# Reading a nanobody interface on a bacterial galectin

The starting design is a 123-residue nanobody set against a largely β-stranded surface of a bacterial galectin, whose sequence here may cover just one domain. Nobody has made or assayed these binders, so every structure and binding effect is a prediction.

Target: MTTDINEPIKVKLIVGKGSIKIISLFWNNRVIPVESITYRWTTKKGIYPLFHFAVLSNGSVIEIHFNPVYLQWELDRIHMDG

Starting nanobody: QVQLVESGGGLAKPGGSLRLSCVATGTFDSINVMGWYRQAPGKDRELVAEINRRGTTNYADSVKGRFTISRDDAKNAVYLQMSDLKSEDTAVYYCNILVLEDEGGTGVIKRYWGQGTRVTVSS

Modelled complex:
Amino acid sequence: MTTDINEPIKVKLIVGKGSIKIISLFWNNRVIPVESITYRWTTKKGIYPLFHFAVLSNGSVIEIHFNPVYLQWELDRIHMDG
Amino acid sequence: QVQLVESGGGLAKPGGSLRLSCVATGTFDSINVMGWYRQAPGKDRELVAEINRRGTTNYADSVKGRFTISRDDAKNAVYLQMSDLKSEDTAVYYCNILVLEDEGGTGVIKRYWGQGTRVTVSS
């Protein structure tokens, strides 16, 4: 089951040597630990890429994206069983 | 714990209106998303409408222009105004909330469901 969120967030991550590790999300004054990236893809907004990630946290899959124009992360939607 | 209580279901004629209400009670910080799902006999549960804290809405295509979702954060309530009802709207309607709870210093996303309220649309 999927729920649209569409809210700005902050993301703690490590990037190096062609790799990215997403550590945690900060949403509504709470730290949400990230276990892993399950999928990643790129879309276009006009001429600019948006970098998307699906991350696993405590049984939920959370879709987020990075807008490199505004240097902004957004939480797009949450997938969970119940 | 969290409890959701729906009301407002019942029998309606085609073209009629109903208003569903749902109130959330219990221990929680804030409600990020509130919504309505429905399940018709022999079908899977499907999204009808949802609304986030900023008032942004998402509707199933089958109800756009006929149903309106709204929320009242002072009452922790969500409403579904159903207009121009059709026989295919017959289902059990479930209230749903998504909350971000604090568990030992970290945020955990939780989802809660009501028991359902039956809506029947027949001539």

Numbering runs sequentially along each chain and follows no antibody scheme. The nanobody's CDR1 sits by the target's W27 and R30, while CDR2 follows the target's N-terminal stretch. CDR3 lies across the target's W27, I32, I62, I78 and M80, and framework residues Y37 and W113 meet the target's M1.

Each candidate adds nanobody mutations to the template, the best design so far, and is compared with it.

## The CDR2 edge and the CDR3 side chains

Q: The nanobody's R54 hydrogen-bonds to the backbone of the target's N6, and L98 packs against the target's T3 and I78. What follows from R54→L with L98→M?

A: Predicted binding is about the same, so the template stays. M98 keeps leucine's partners, L54 rests on the target's E7, and the nanobody's S30 and R53 add contacts with the target's N28. Methionine, also nonpolar, seems an adequate stand-in at 98.

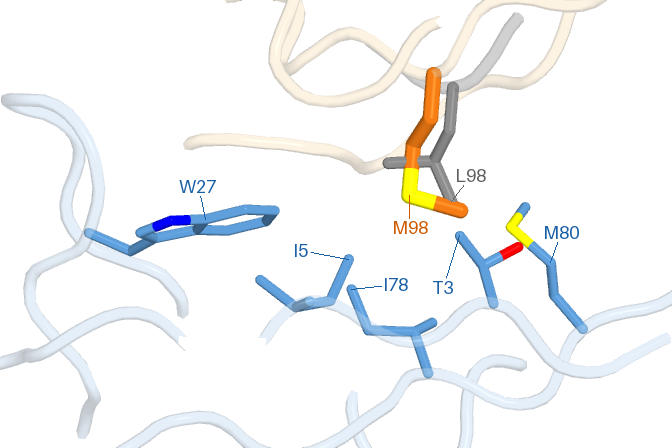
L98→M near the target's T3 and I78, with the old side chain gray, the new one orange and target residues blue. Dashes in these pictures mark polar contacts in a single prediction; the text goes by what most predictions agree on, which may be fewer bonds.

Q: The nanobody's N58 hydrogen-bonds to the target's D4, and L100 lies against the target's W27, R30 and I32. How do N58→I and L100→I fare?

A: They leave predicted binding essentially level and are not kept. I58 merely packs on the target's D4. I100 loses the target's I32, but the nanobody's I109 picks it up, which may compensate.

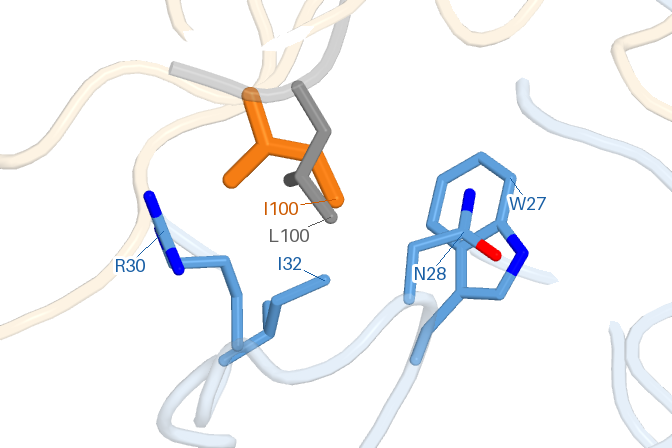
L100→I beside the target's W27, R30 and I32.

Q: The nanobody's D29 forms a salt bridge with the target's R30, which L100 also touches. What about D29→N with L100→Y?

A: This candidate is predicted to bind far worse, and no reliable pose emerges. Asparagine removes the charge pairing and tyrosine may be too bulky for leucine's place, but their effects cannot be separated.

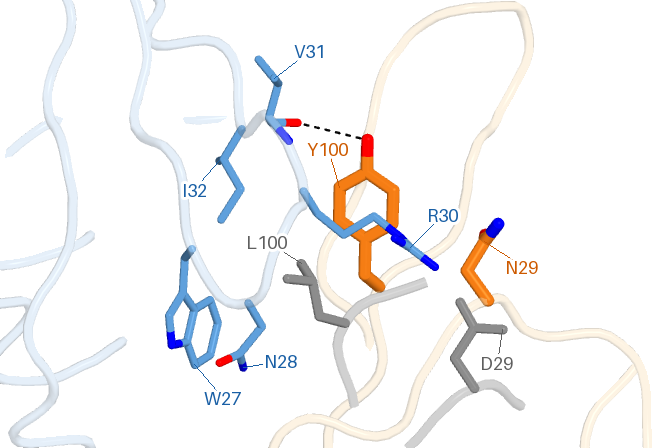
L100→Y and D29→N around the target's W27, R30 and I32.

Q: The nanobody's R53 hydrogen-bonds to the target's N28, E101 grazes the target's R30, and I109 nestles among the target's W27, I62, I78 and M80. Where do R53→N, E101→D and I109→M lead?

A: They lead to far worse predicted binding, with no trustworthy placement. Flexible methionine may fill that hydrophobic patch less well than branched isoleucine, though the other mutations could contribute.

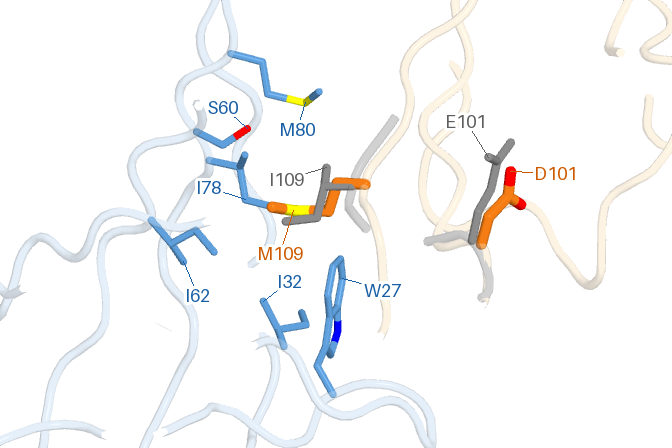
I109→M and E101→D, with the target's W27, I62, I78 and M80.

Q: The nanobody's R111 packs on the target's M1, M80 and G82 and hydrogen-bonds to its T3 and G82 backbone. What happens when R111→L joins D29→E, at the salt bridge to the target's R30?

A: The prediction hardly moves, and the template stands. E29 preserves the bridge. L111 gives up the hydrogen bonds but still covers the target's methionines, suggesting that nonpolar packing is much of arginine's job here.

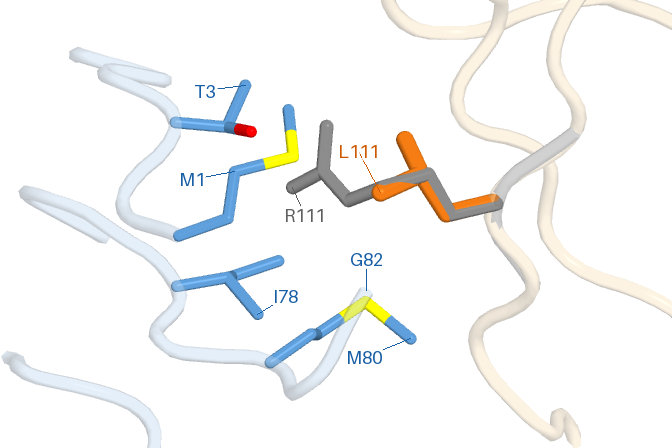
R111→L near the target's M1, T3 and M80.

Q: The nanobody's D29 and L100 both meet the target's R30, and R111 covers the target's M1 and M80. What comes of D29→F, L100→R and R111→Q?

A: The candidate is expected to bind far worse and finds no dependable pose. One plausible cause is the positive charge placed at 100, beside the target's R30 and hydrophobic W27.

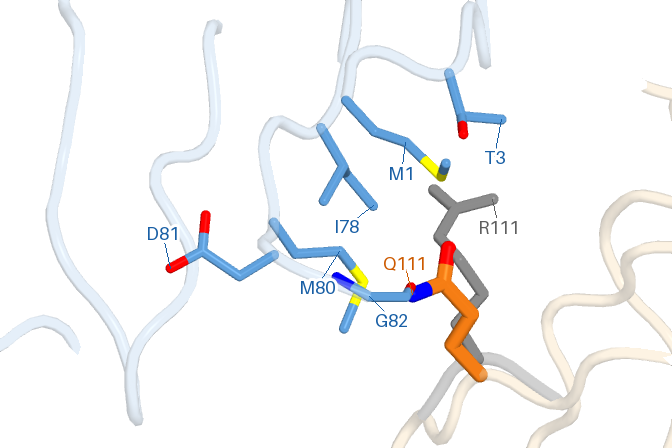
R111→Q, laid onto the template's pose, near the target's M1, T3 and M80.

Q: The nanobody's E50 packs on the target's T3 and hydrogen-bonds to the backbone of its D4, close to that residue's like charge. L98 touches the target's T3 and I78. How does E50→K do alongside L98→S?

A: It is predicted to bind far worse, and its placement is uncertain. Lysine might ease the repulsion, but it cannot accept glutamate's hydrogen bond, and small, polar serine probably gives up leucine's packing.

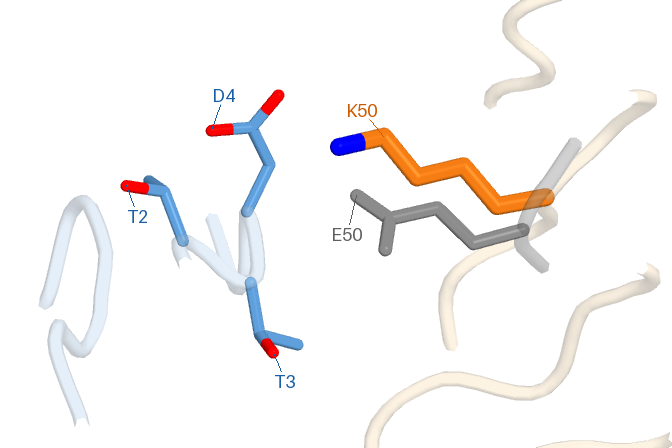
E50→K beside the target's T2, T3 and D4.

Q: The nanobody's R54 bonds to the backbone of the target's N6, while I109 occupies the hydrophobic patch. What is the effect of R54→S with I109→R?

A: Modelled binding is far worse, with no convincing pose. Since leucine was tolerated at 54, suspicion falls on burying arginine's charge among the target's nonpolar side chains.

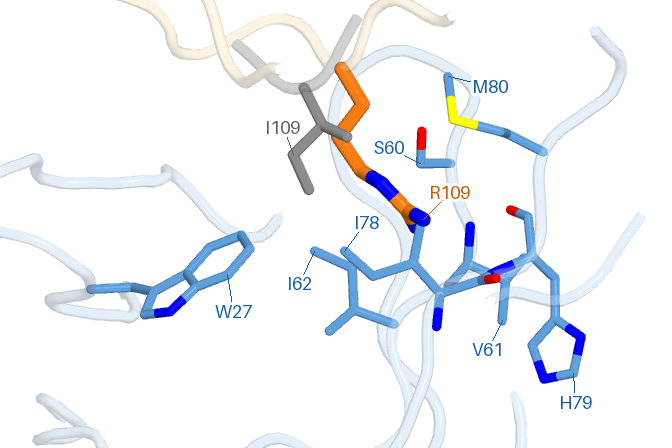
I109→R, laid onto the template's pose, among the target's W27, I62, I78 and M80.

## Around the target's W27, N28 and R30

Q: The nanobody's D29 pairs with the target's R30, and N52 hydrogen-bonds to the backbone of the target's I5. What do D29→W and N52→S bring?

A: This candidate is predicted to bind better and becomes the template. W29 packs on the target's R30 and hydrogen-bonds to its N28 backbone, while S52 has no stable partner. The nanobody's D102 takes over the salt bridge, and G105 gains a backbone hydrogen bond with the target's V31. An aromatic ring plausibly suits arginine's flat surface, though neither mutation is tested alone.

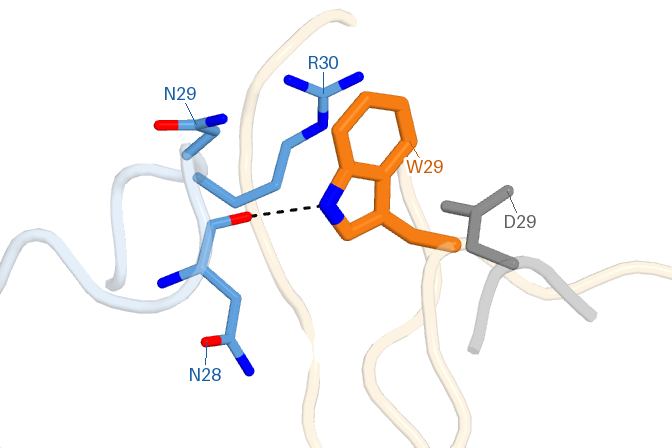
D29→W beside the target's N28 and R30.

Q: The nanobody's W29 now meets the target's N28 and R30, I109 fills the hydrophobic patch, and K110 brushes the target's M80. What about W29→F, I109→V and K110→R?

A: Far worse binding is predicted. F29 still packs but lacks tryptophan's hydrogen bond, and R110 remains peripheral. V109 reaches only the target's W27 and I78, so it probably underfills the patch. The nanobody's G105 also loses its backbone bond.

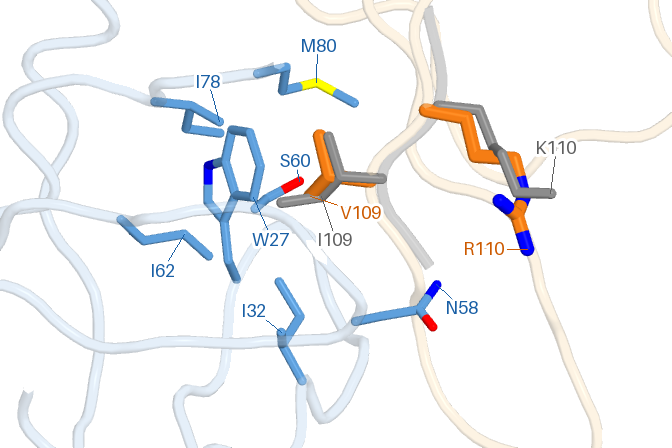
I109→V and K110→R near the target's W27, I62, I78 and M80.

Q: The nanobody's R53 bonds to the target's N28, and L100 covers the target's W27, R30 and I32. How does the pair R53→E and L100→Q fare?

A: The pair is predicted to bind far worse. E53 scarcely reaches the target's N28, Q100 retains only the target's R30, and the nanobody's W29 and G105 lose hydrogen bonds. Polar glutamine likely makes a poor cover for nonpolar side chains.

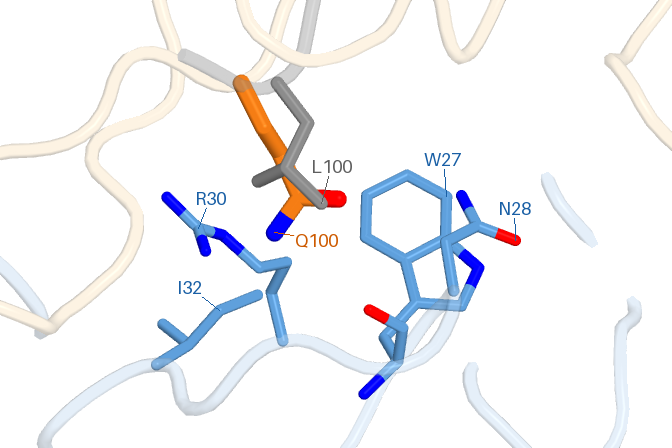
L100→Q near the target's W27, R30 and I32.

Q: The nanobody's G105 bonds backbone to backbone with the target's V31, and I109 sits in the hydrophobic patch. What follows from G105→A with I109→K?

A: Predicted binding is far worse, and the pose cannot be trusted. As with arginine, a charge at 109 is the likely problem, although alanine could also restrict the loop.

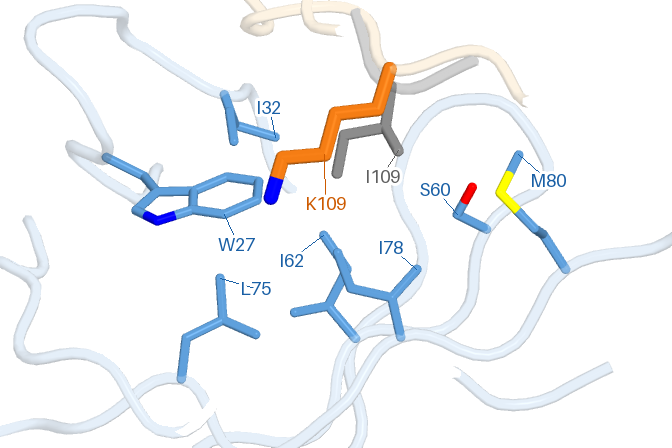
I109→K, laid onto the template's pose, among the target's W27, I32, I62 and I78.

Q: The nanobody's W29 contacts the target's N28 and R30, N32 rests on the target's W27, and D102 pairs with the target's R30. Where do W29→Q, N32→K and D102→W leave things?

A: They leave the candidate predicted to bind far worse. K32 gains a salt bridge to the target's E7, Q29 hydrogen-bonds to the target's R30, and W102 packs on that arginine. These apparently cannot make up for losing the ring at 29, the acid at 102 and the G105 backbone bond.

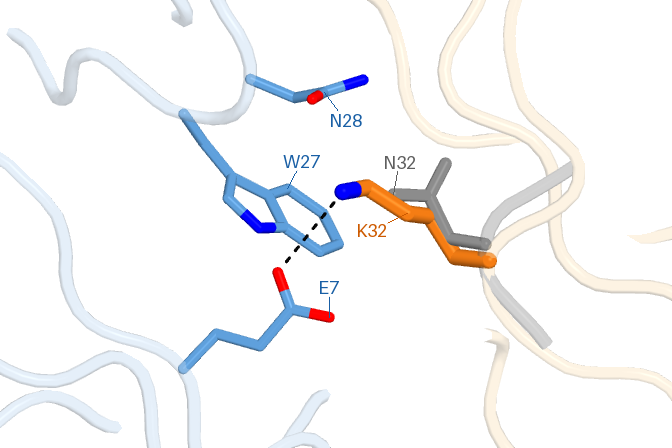
N32→K near the target's E7, W27 and N28.

Q: The nanobody's N32 touches the target's W27, and R53 bonds to the target's N28. What happens with N32→R and R53→G?

A: Binding is predicted to be roughly unchanged, and neither mutation is kept. G53 makes no lasting contact, but R32 holds the target's W27, bonds to its N28 and forms a salt bridge with its E7. One arginine seems to substitute for the other.

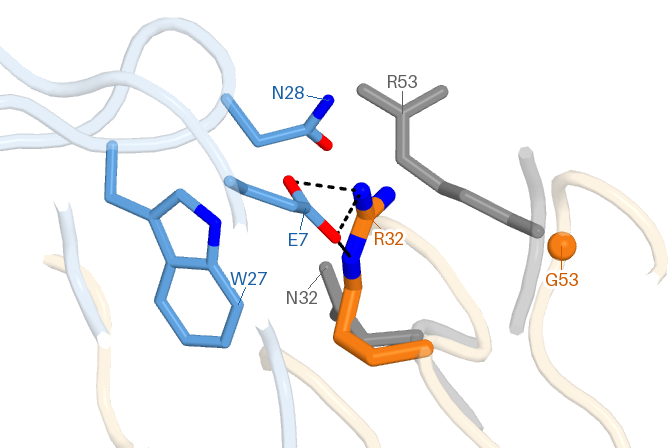
N32→R and R53→G around the target's E7, W27 and N28.

Q: With the nanobody's N32 on the target's W27 and D102 bridging to the target's R30, what do N32→A and D102→E do?

A: The candidate is predicted to bind worse. A32 still touches the target's W27, but E102 loses steady contact, and the nanobody's L100, G105 and I109 each shed interactions. Glutamate's extra length may misplace the charge and unsettle CDR3.

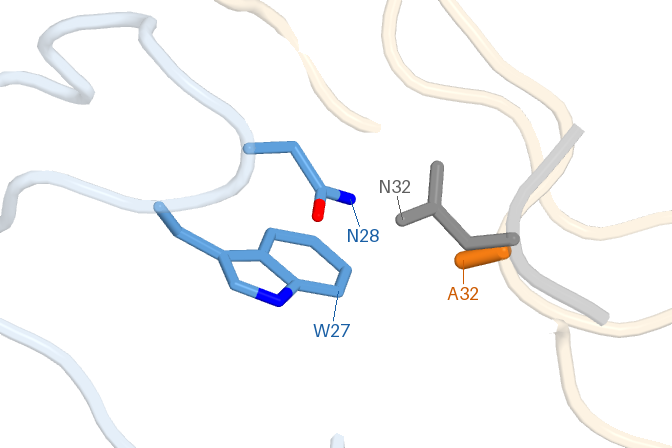
N32→A beside the target's W27 and N28.

## The target's N-terminal stretch and the strand at V31

Q: The nanobody's V33 packs on the target's T3, G107 makes a backbone hydrogen bond with the target's V31, and K110 skims the target's M80. What comes of V33→H, G107→A and K110→R?

A: Better binding is predicted, and all three pass into the template. H33 reaches the target's I5 as well as its T3, A107 keeps the backbone bond, and R110 stays marginal. The nanobody's N32 and R53 gain polar-edge contacts, while W29, R54 and L100 give some up. Histidine's reach or a stiffer loop could help, but the credit cannot be assigned.

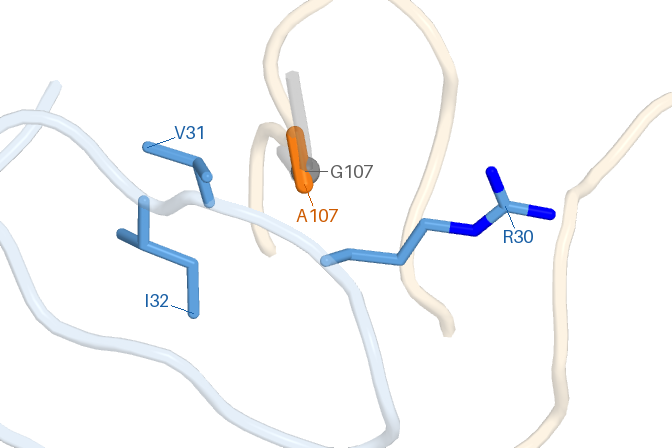
G107→A beside the target's R30, V31 and I32.

Q: In this template, the nanobody's S52 hardly meets the target's E7, while R53 forms a salt bridge with it and hydrogen-bonds to the target's N28. What about S52→N with R53→S?

A: The candidate is predicted to bind better and takes over as template. N52, the original residue, regains its bond to the target's I5 backbone and packs on the target's E7. S53 bonds to that glutamate through both backbone and side chain, and also to the target's N28. Short polar residues seem to fit this edge together, even without the salt bridge.

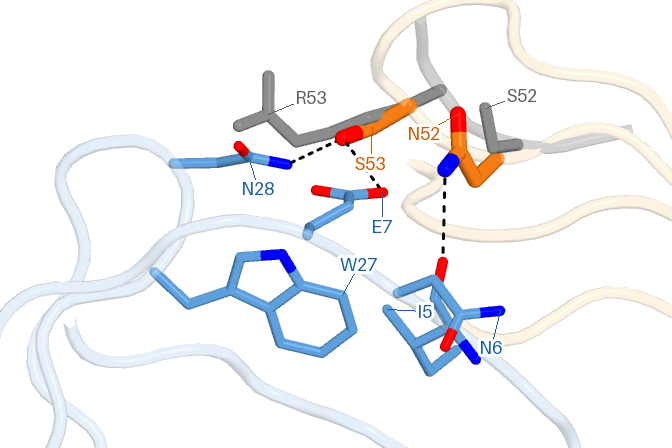
R53→S and S52→N near the target's I5, E7 and N28.

Q: The nanobody's T106 packs on the target's V31 and P33, and V108 on the target's N58. R111 covers the target's M1, M80 and G82 and bonds to its T3. How do T106→I, V108→T and R111→Q fare?

A: They are predicted to bind worse, so the template holds. I106 keeps only the target's P33, T108 keeps valine's contact, and Q111 touches only the target's M80. Unlike leucine earlier, glutamine leaves the target's M1, which may account for part of the decline.

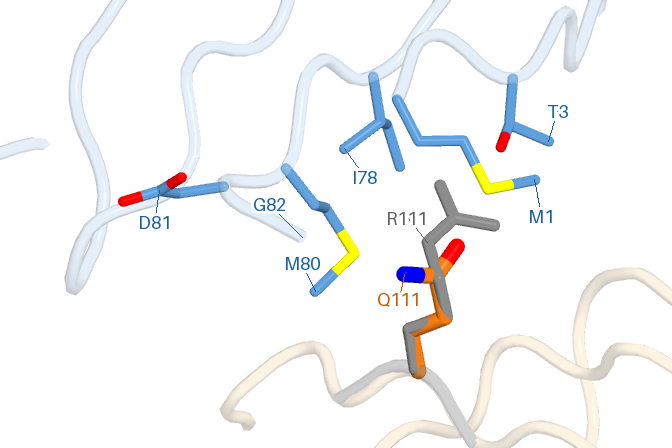
R111→Q near the target's M1, T3, M80 and G82.

## What this target wants

The best design carries D29→W, V33→H, R53→S, G107→A and K110→R, with N52 restored. It is predicted to bind far better than the starting nanobody, and its modelled interface is confident.

Final nanobody: QVQLVESGGGLAKPGGSLRLSCVATGTFWSINHMGWYRQAPGKDRELVAEINSRGTTNYADSVKGRFTISRDDAKNAVYLQMSDLKSEDTAVYYCNILVLEDEGGTAVIRRYWGQGTRVTVSS

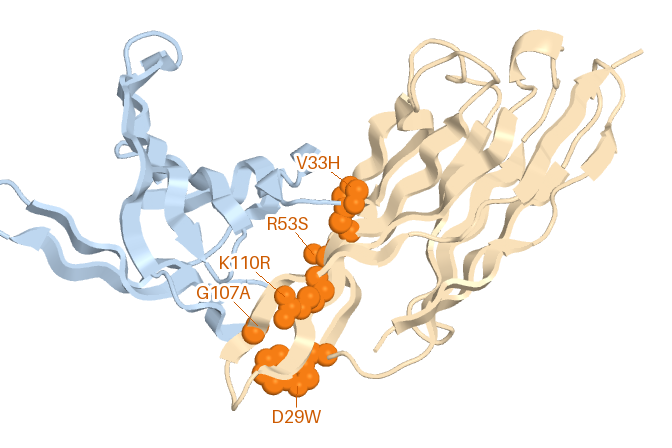
The whole final complex, with the target pale blue, the nanobody pale orange and side chains that differ from the start as orange spheres.

Because mutations always came in groups, the preferences at single positions are inferences. The predictions favor a hydrophobic center: isoleucine at nanobody position 109 against the target's W27, I32, I62 and I78, leucine or isoleucine at 100, and leucine or methionine at 98. Position 111 seems to need a side chain that covers the target's M1 and M80, as arginine and leucine do.

Around that center, they favor tryptophan at nanobody position 29 against the target's R30, aspartate at 102, and a CDR3 backbone that pairs with the target's V31. Along the target's N-terminal stretch, they favor histidine at 33, with asparagine at 52 and serine at 53 supplying hydrogen bonds.

They argue against charged or smaller residues at 109, polar or bulky ones at 98 and 100, and glutamine at 111. An added salt bridge at the edge is no guarantee of better predicted binding.